# Minibinder mutants against a Ferrimicrobium Fic family protein

The target was a Fic family protein from Ferrimicrobium.

Target sequence: MIRPSLALIVIINTSVRDPDEFFDDEDDLDRVERVLQASENISDPILLAGLLMSRLARSQAFTEGNKRTALAVAHFVLQANGYDPEIYIPPDDTRISDYLLLAARGDNVEQEIIGVMASNAGALRAGQETSIPRSKRDFGFGSVT

Starting binder: MDEREALVEFLFKRFPDELSEDDIEQFEKLYKKLSPDEFFEVLFKKAKEGKGNPKKLLEALKEKVEKNQ

Structure prediction before any mutation:
Amino acid sequence: MIRPSLALIVIINTSVRDPDEFFDDEDDLDRVERVLQASENISDPILLAGLLMSRLARSQAFTEGNKRTALAVAHFVLQANGYDPEIYIPPDDTRISDYLLLAARGDNVEQEIIGVMASNAGALRAGQETSIPRSKRDFGFGSVT
Amino acid sequence: MDEREALVEFLFKRFPDELSEDDIEQFEKLYKKLSPDEFFEVLFKKAKEGKGNPKKLLEALKEKVEKNQ
């Protein structure tokens, strides 16, 4: 499984900030490293993406772009491991952005974020799985999607 | 695929108007000429300068490879 390093997360943060969002104050990169160490035993990319999203936003490690970085790192983890980020984190799912705001305020919402991501993928996969047509084809007699 | 290749692919998808196909090919060639530690050290230093634009990152990698010769 591909995991983001400290350096990769900093590069992503730099890429999501505007050039004018850089100040003399330093980011607290020890906080990023602690988030990475606490997740090093996670072997599920979907679980890792959700945990990192919540924990990076909550860490406030960067002077700017903490929510943007958290979201982008989650996209990276999913994409790098063969998952489509838009399936798990659809751009129109406002629950993720609401949870990111709560995380940035200090709330622990990682289980909620992971739950939304899993629900999004489960709903799509159930709707697309034709290898078990009995439950899908029989349910909507006379009307399917 | 390793973390460096995944990062390059991610940046290309995120910044399609800033990175040409030639730029992406250069990223892929350059990261192979550096150890993982050298690659991320170069990019980390540039990012701390507030210059994490993908073009600036590519330039920093080119300079490091040339310096190693």
């Amino acid at each position: 499984m591909i995991r983001p390093s400290l350096a990769l997360i900093v590069i992503i943060n730099t890429s999501v900030r505007d050039p004018d969002e850089f100040f003399d104050d330093e980011d607290d990169l020890d906080r990023v490293e602690r988030v990475l160490q606490a997740s090093e035993n996670i072997s599920d990319p979907i679980l890792l993406a959700g945990l990192l999203m919540s924990r990076l936003a909550r860490s406030q490690a960067f002077t700017e772009g903490n929510k943007r970085t958290a979201l982008a790192v989650a996209h990276f983890v999913l994409q790098a491991n063969g998952y489509d980020p838009e399936i798990y984190i659809p751009p129109d799912d406002t629950r993720i952005s609401d949870y990111l705001l709560l995380a940035a305020r200090g709330d622990n919402v990682e289980q909620e974020i992971i739950g939304v991501m899993a629900s999004n993928a489960g709903a799509l996969r159930a709707g697309q799985e034709t290898s078990i047509p009995r439950s899908k084809r029989d349910f909507g007699f006379g009307s399917v999607t | 695929m390793d973390e460096r290749e995944a990062l390059v692919e991610f940046l290309f998808k995120r910044f399609p108007d800033e990175l040409s196909e030639d730029d992406i090919e250069q990223f892929e060639k350059l990261y192979k000429k550096l150890s993982p530690d050298e690659f991320f050290e170069v990019l980390f230093k540039k990012a701390k300068e507030g210059k994490g634009n993908p073009k600036k990152l590519l330039e920093a990698l080119k300079e490091k490879v040339e310096k190693n010769q």

All structures and outcomes described here came from model predictions, and none was measured experimentally.

## Mutant 1: E3K

Binder E3, in helix 1, hydrogen-bonded to target S5 and packed against S5 and L8. Replacing it with lysine was expected to leave affinity about the same, so the starting design stayed. K3 instead touched target I2 and L8 and hydrogen-bonded to the R3 backbone, while binder F10 lost target H75. The gains and losses may have balanced.

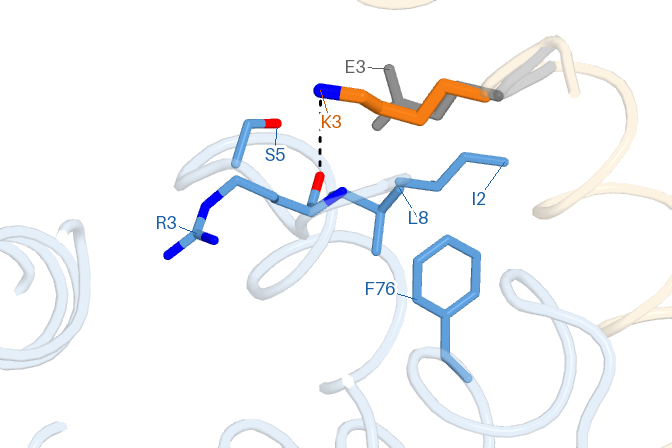
E3K near target I2, R3, S5 and L8, with the old binder overlaid on the new pose (old side chain gray, new orange, target blue). Dashes in these pictures mark polar contacts in a single prediction; the text goes by what most predictions agree on, which may be fewer bonds.

## Mutant 2: E3F, F10Y, F40S

Besides E3, this mutant altered binder F10, which lay against target I12, A72, H75 and F76, and F40 in helix 3, which touched target A7. The changes were predicted to destabilize the complex severely and were discarded. No reliable pose emerged. Losing E3's hydrogen bonds or F40's ring could have contributed, but neither effect was isolated.

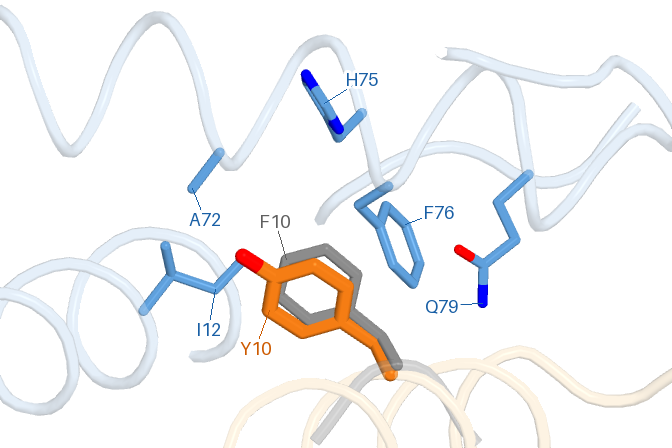
F10Y with target I12, A72, H75, F76 and Q79.

## Mutant 3: F10Y

Here only binder F10 changed, adding a hydroxyl to the ring beside target I12, A72, H75 and F76. Predicted stability hardly moved, and phenylalanine stayed. Y10 retained only target I12 and F76. Its tolerance suggested that F10Y alone did not account for mutant 2.

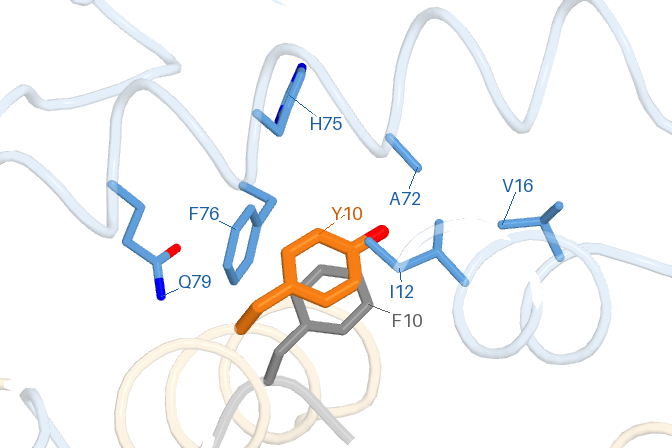
F10Y among target I12, V16, A72, H75 and F76.

## Mutant 4: E9Q

Binder E9, in helix 1, only grazed target Q79. No real shift in affinity was expected from glutamine, which was not adopted. Q9 made the same marginal contact, so the charge here probably mattered little.

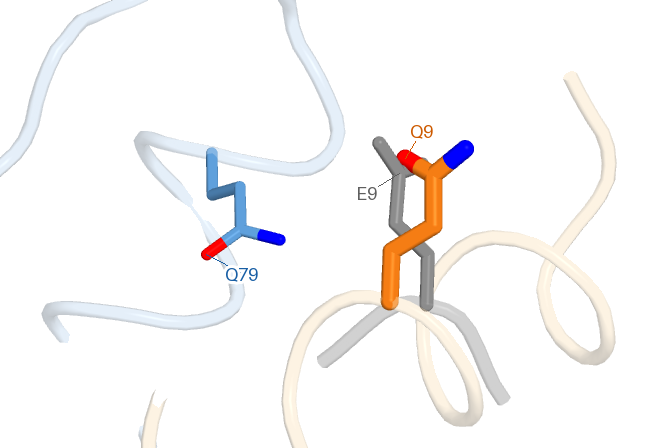
E9Q beside target Q79.

## Mutant 5: M1I

The binder's N-terminal M1 rested on target I2. With isoleucine, the complex was predicted to be about as stable, and M1 remained. The pose shifted, binder I1 still met target I2, and binder A47 gained target V10. Either hydrophobic side chain seemed adequate at the terminus.

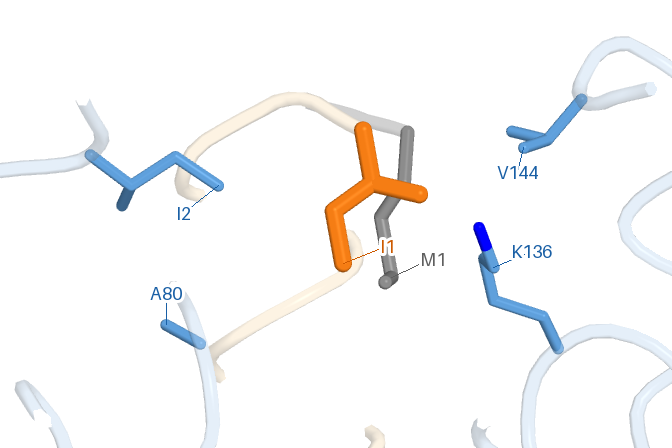
M1I near target I2 and A80, with the old binder overlaid on the new pose.

## Mutant 6: L43M

In helix 3, binder L43 packed against target I11. Methionine left expected affinity essentially unchanged and was set aside. M43 covered the same residue, plausibly because it resembles leucine in size and hydrophobicity.

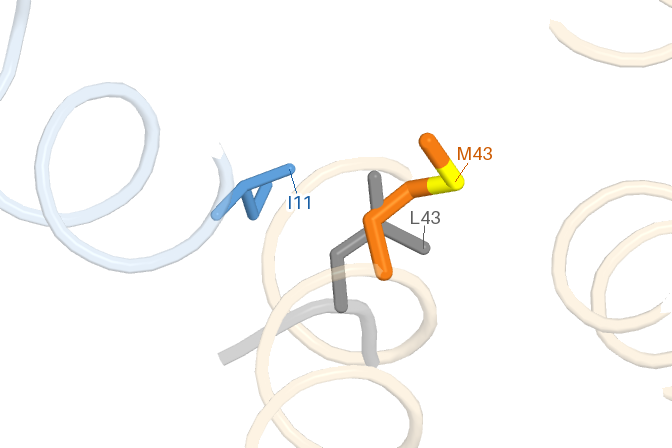
L43M against target I11.

## Mutant 7: E3P, L11M, F44D

Binder E3 hydrogen-bonded to target S5, binder L11 brushed target S15, and binder F44 covered target A7, V10 and L29. Together, the changes were expected to reduce affinity, and all were dropped. The binder could not be placed with confidence. Aspartate would suit that nonpolar patch poorly and proline cannot replace glutamate's hydrogen bonds, though the cause remained unresolved.

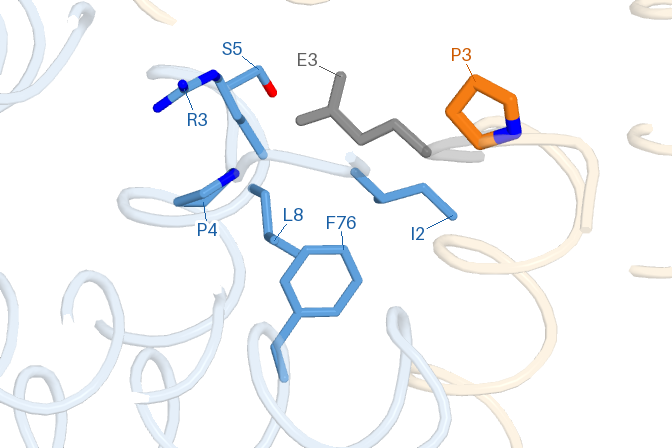
E3P with target I2, R3, P4, S5 and L8.

## Mutant 8: F40W, A47V, G50E

Binder F40 touched target A7, while binder A47 and the loop residue G50 skimmed target T14 and F22, with A47 also near V10. The combination was predicted to be neutral for stability and was not kept. W40 spread across target A7, L8 and I11, V47 met T14, and E50 had no lasting contact. Binder K51 gained target F22. The extra packing brought no net benefit, although opposing effects could have cancelled.

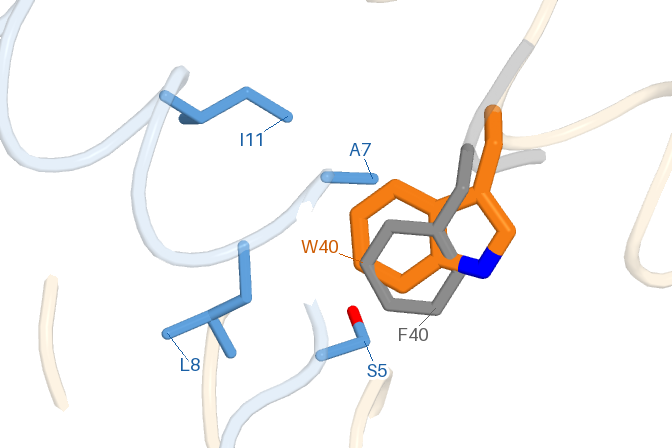
F40W with target S5, A7, L8 and I11.

## Mutant 9: E3L, F10V, L11H

These helix 1 changes replaced binder E3 at target S5, binder F10 at target I12, A72, H75 and F76, and binder L11 at the edge of target S15. A steep reduction in affinity was expected, so none was retained. The model gave no dependable pose. Valine may have been too small to replace the ring, but the other changes could share responsibility.

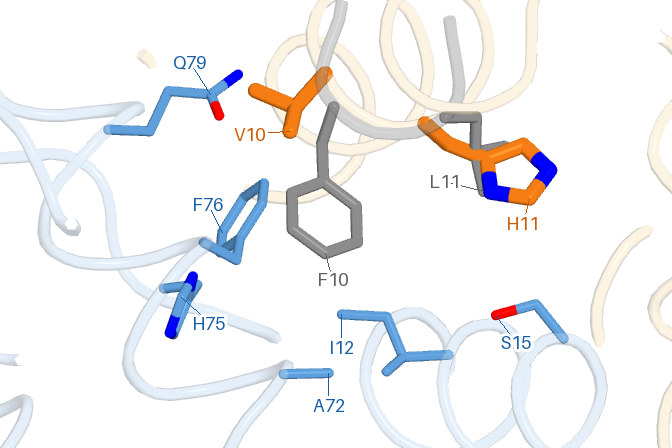
F10V and L11H near target I12, S15, H75 and F76, with the mutant overlaid on the earlier pose.

## Mutant 10: K48R

Binder K48, in helix 3, had no persistent contact with the target. Arginine was predicted to stabilize the complex, and this mutant became the best design so far. R48 formed a salt bridge with target D27 and packed against V10 and L29. Since the charge was unchanged, the gain probably came from arginine's longer reach and broad guanidinium group.

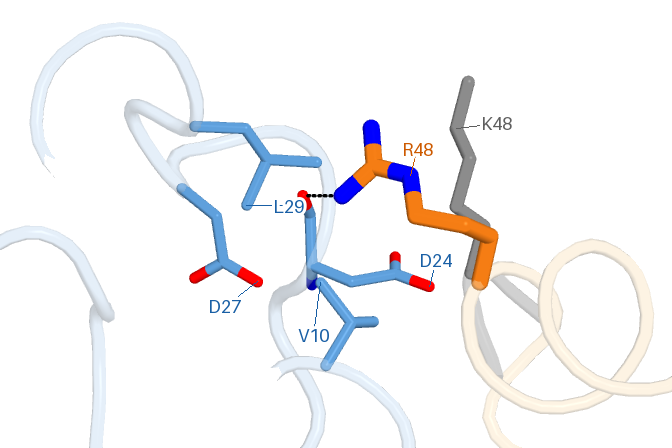
K48R with target V10, D24, D27 and L29.

## Mutant 11: A6L

Binder A6, in helix 1, nestled among target I2, F76 and A80. Leucine was expected to reduce affinity sharply, and alanine stayed. No trustworthy pose was found. The space was probably too tight for a larger side chain, even a hydrophobic one.

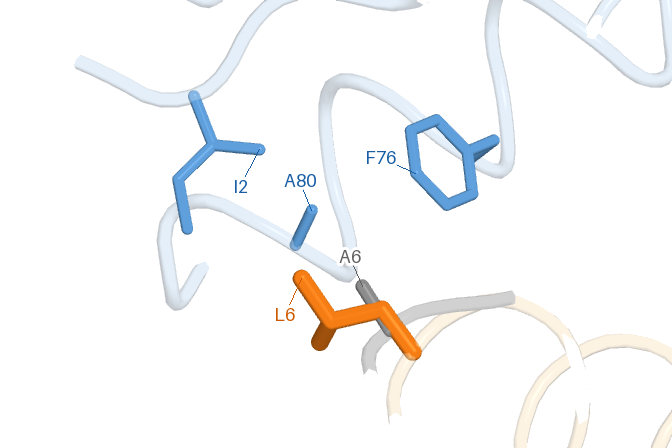
A6L among target I2, F76 and A80.

## Mutant 12: R14W

Binder R14, late in helix 1, made only glancing contact with target V16. Tryptophan was predicted to stabilize the complex greatly and joined R48 in the best design so far. W14 packed against target V16, L71, A72 and H75, its broad ring apparently covering a largely nonpolar surface that arginine had left unused. Binder F15 also gained target V16, and the backbones of binder E9 and G52 hydrogen-bonded to target Q79 and S15, respectively.

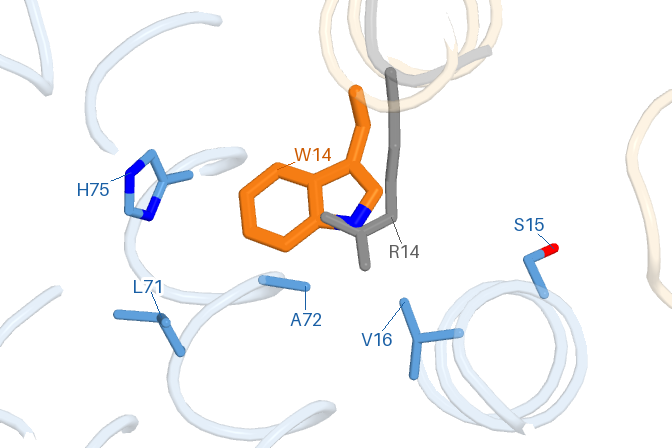
R14W with target S15, V16, L71, A72 and H75.

## Mutant 13: A47I

By this point, binder A47 packed against target V10, I11 and T14, and its backbone hydrogen-bonded to T14. Isoleucine was predicted to destabilize the complex badly and was rejected. The pose became uncertain, perhaps through crowding. Valine had been tolerated in mutant 8, but it is smaller and came with other changes in an earlier design.

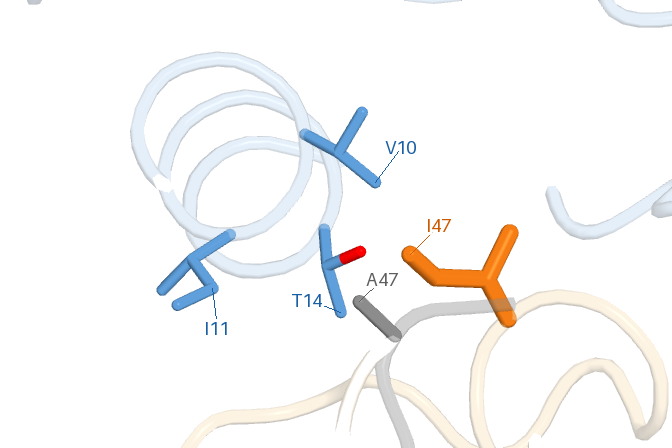
A47I against target V10, I11 and T14.

## Mutant 14: K13Y

Binder K13, in helix 1, leaned on target Q79. The change to tyrosine was expected to enhance affinity and was carried forward. Y13 kept target Q79 and added H75 and P85, which both offer rings for an aromatic side chain to rest against. This apparently outweighed losing the binder E9 hydrogen bond to target Q79 and the binder W14 contact with target V16.

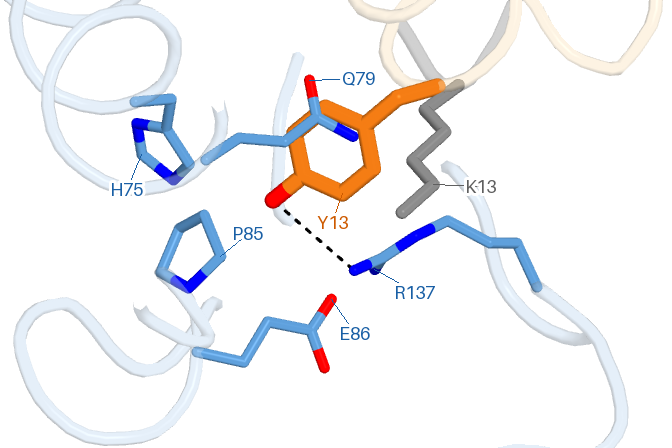
K13Y with target H75, Q79, P85 and E86.

## Mutant 15: F40L

In the best design so far, binder F40 spanned target A7, L8 and I11. With leucine, a large reduction in affinity was expected, so F40 stayed. L40 scarcely reached target I11, although binder W14 regained target V16. Given the earlier tolerance of tryptophan, this site seemed to need the reach of an aromatic ring.

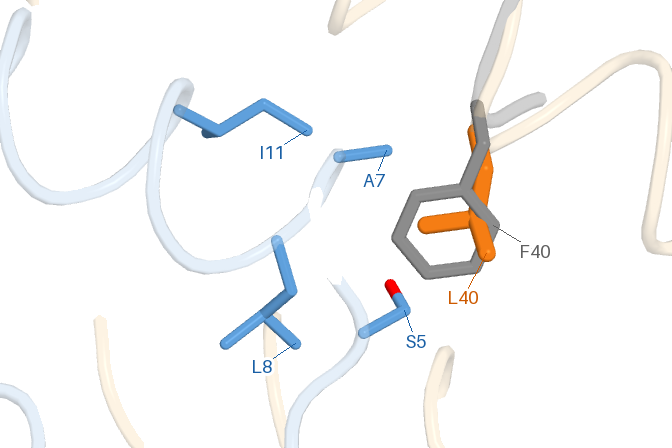
F40L with target S5, A7, L8 and I11.

## Mutant 16: D23E, F44Y, K51L

Binder D23, in helix 2, made no stable target contact, binder F44 packed against target A7 and V10, and the binder's loop residue K51 grazed target T14. The combination was predicted to stabilize the complex and was kept. Each new residue behaved much like its predecessor, while binder L7 gained target I12 and binder F40 lost target A7. These contacts did not explain the gain, and no single change could be credited.

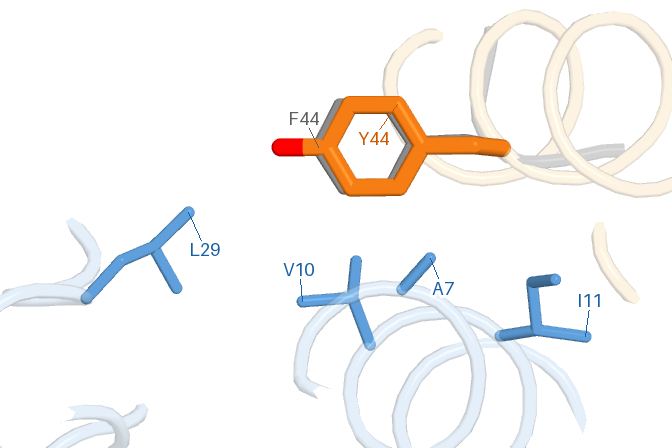
F44Y with target A7, V10, I11 and L29.

## The final design and what the predictions favored

Mutant 16 was the best overall, carrying K13Y, R14W, D23E, F44Y, K48R and K51L. Its interface was modelled confidently, and its expected affinity was far higher than that of the starting design.

Final binder: MDEREALVEFLFYWFPDELSEDEIEQFEKLYKKLSPDEFFEVLYKKAREGLGNPKKLLEALKEKVEKNQ

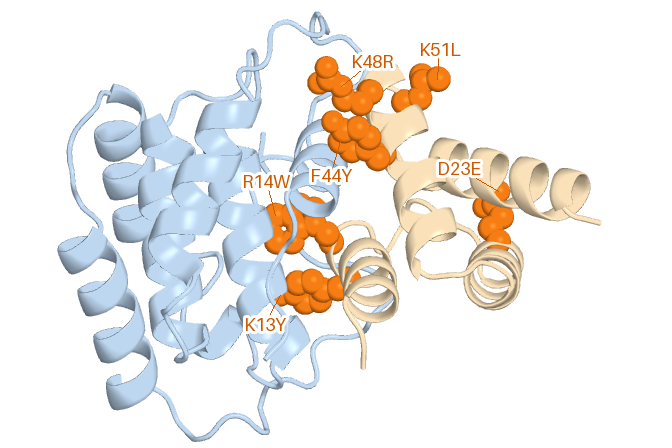
The final complex, with the target pale blue, the binder pale orange and side chains that differ from the start as orange spheres.

The predictions favored aromatic side chains along binder helix 1: F10 against target I12, A72, H75 and F76, Y13 against target H75, Q79 and P85, and W14 against target L71, A72, H75 and F139. Tryptophan at 14 gave the largest gain. Binder L7 added hydrophobic packing on target L8, I11 and I12, while binder position 3 accepted either hydrogen-bonding residue tried, glutamate or lysine.

On helix 3, they favored a large aromatic at binder position 40 over target L8 and I11, leucine or methionine at 43 against target I11, and an aromatic at 44 over target A7 and V10. Arginine at 48 helped when introduced, although its salt bridge to target D27 was not evident in the final interface.

Binder positions 6 and 47 fit closely against the target and were best left as alanine. The clearest changes to avoid were leucine at 6, isoleucine at 47 and leucine at 40. Valine at 10 and aspartate at 44 were also suspect, but appeared only alongside other changes.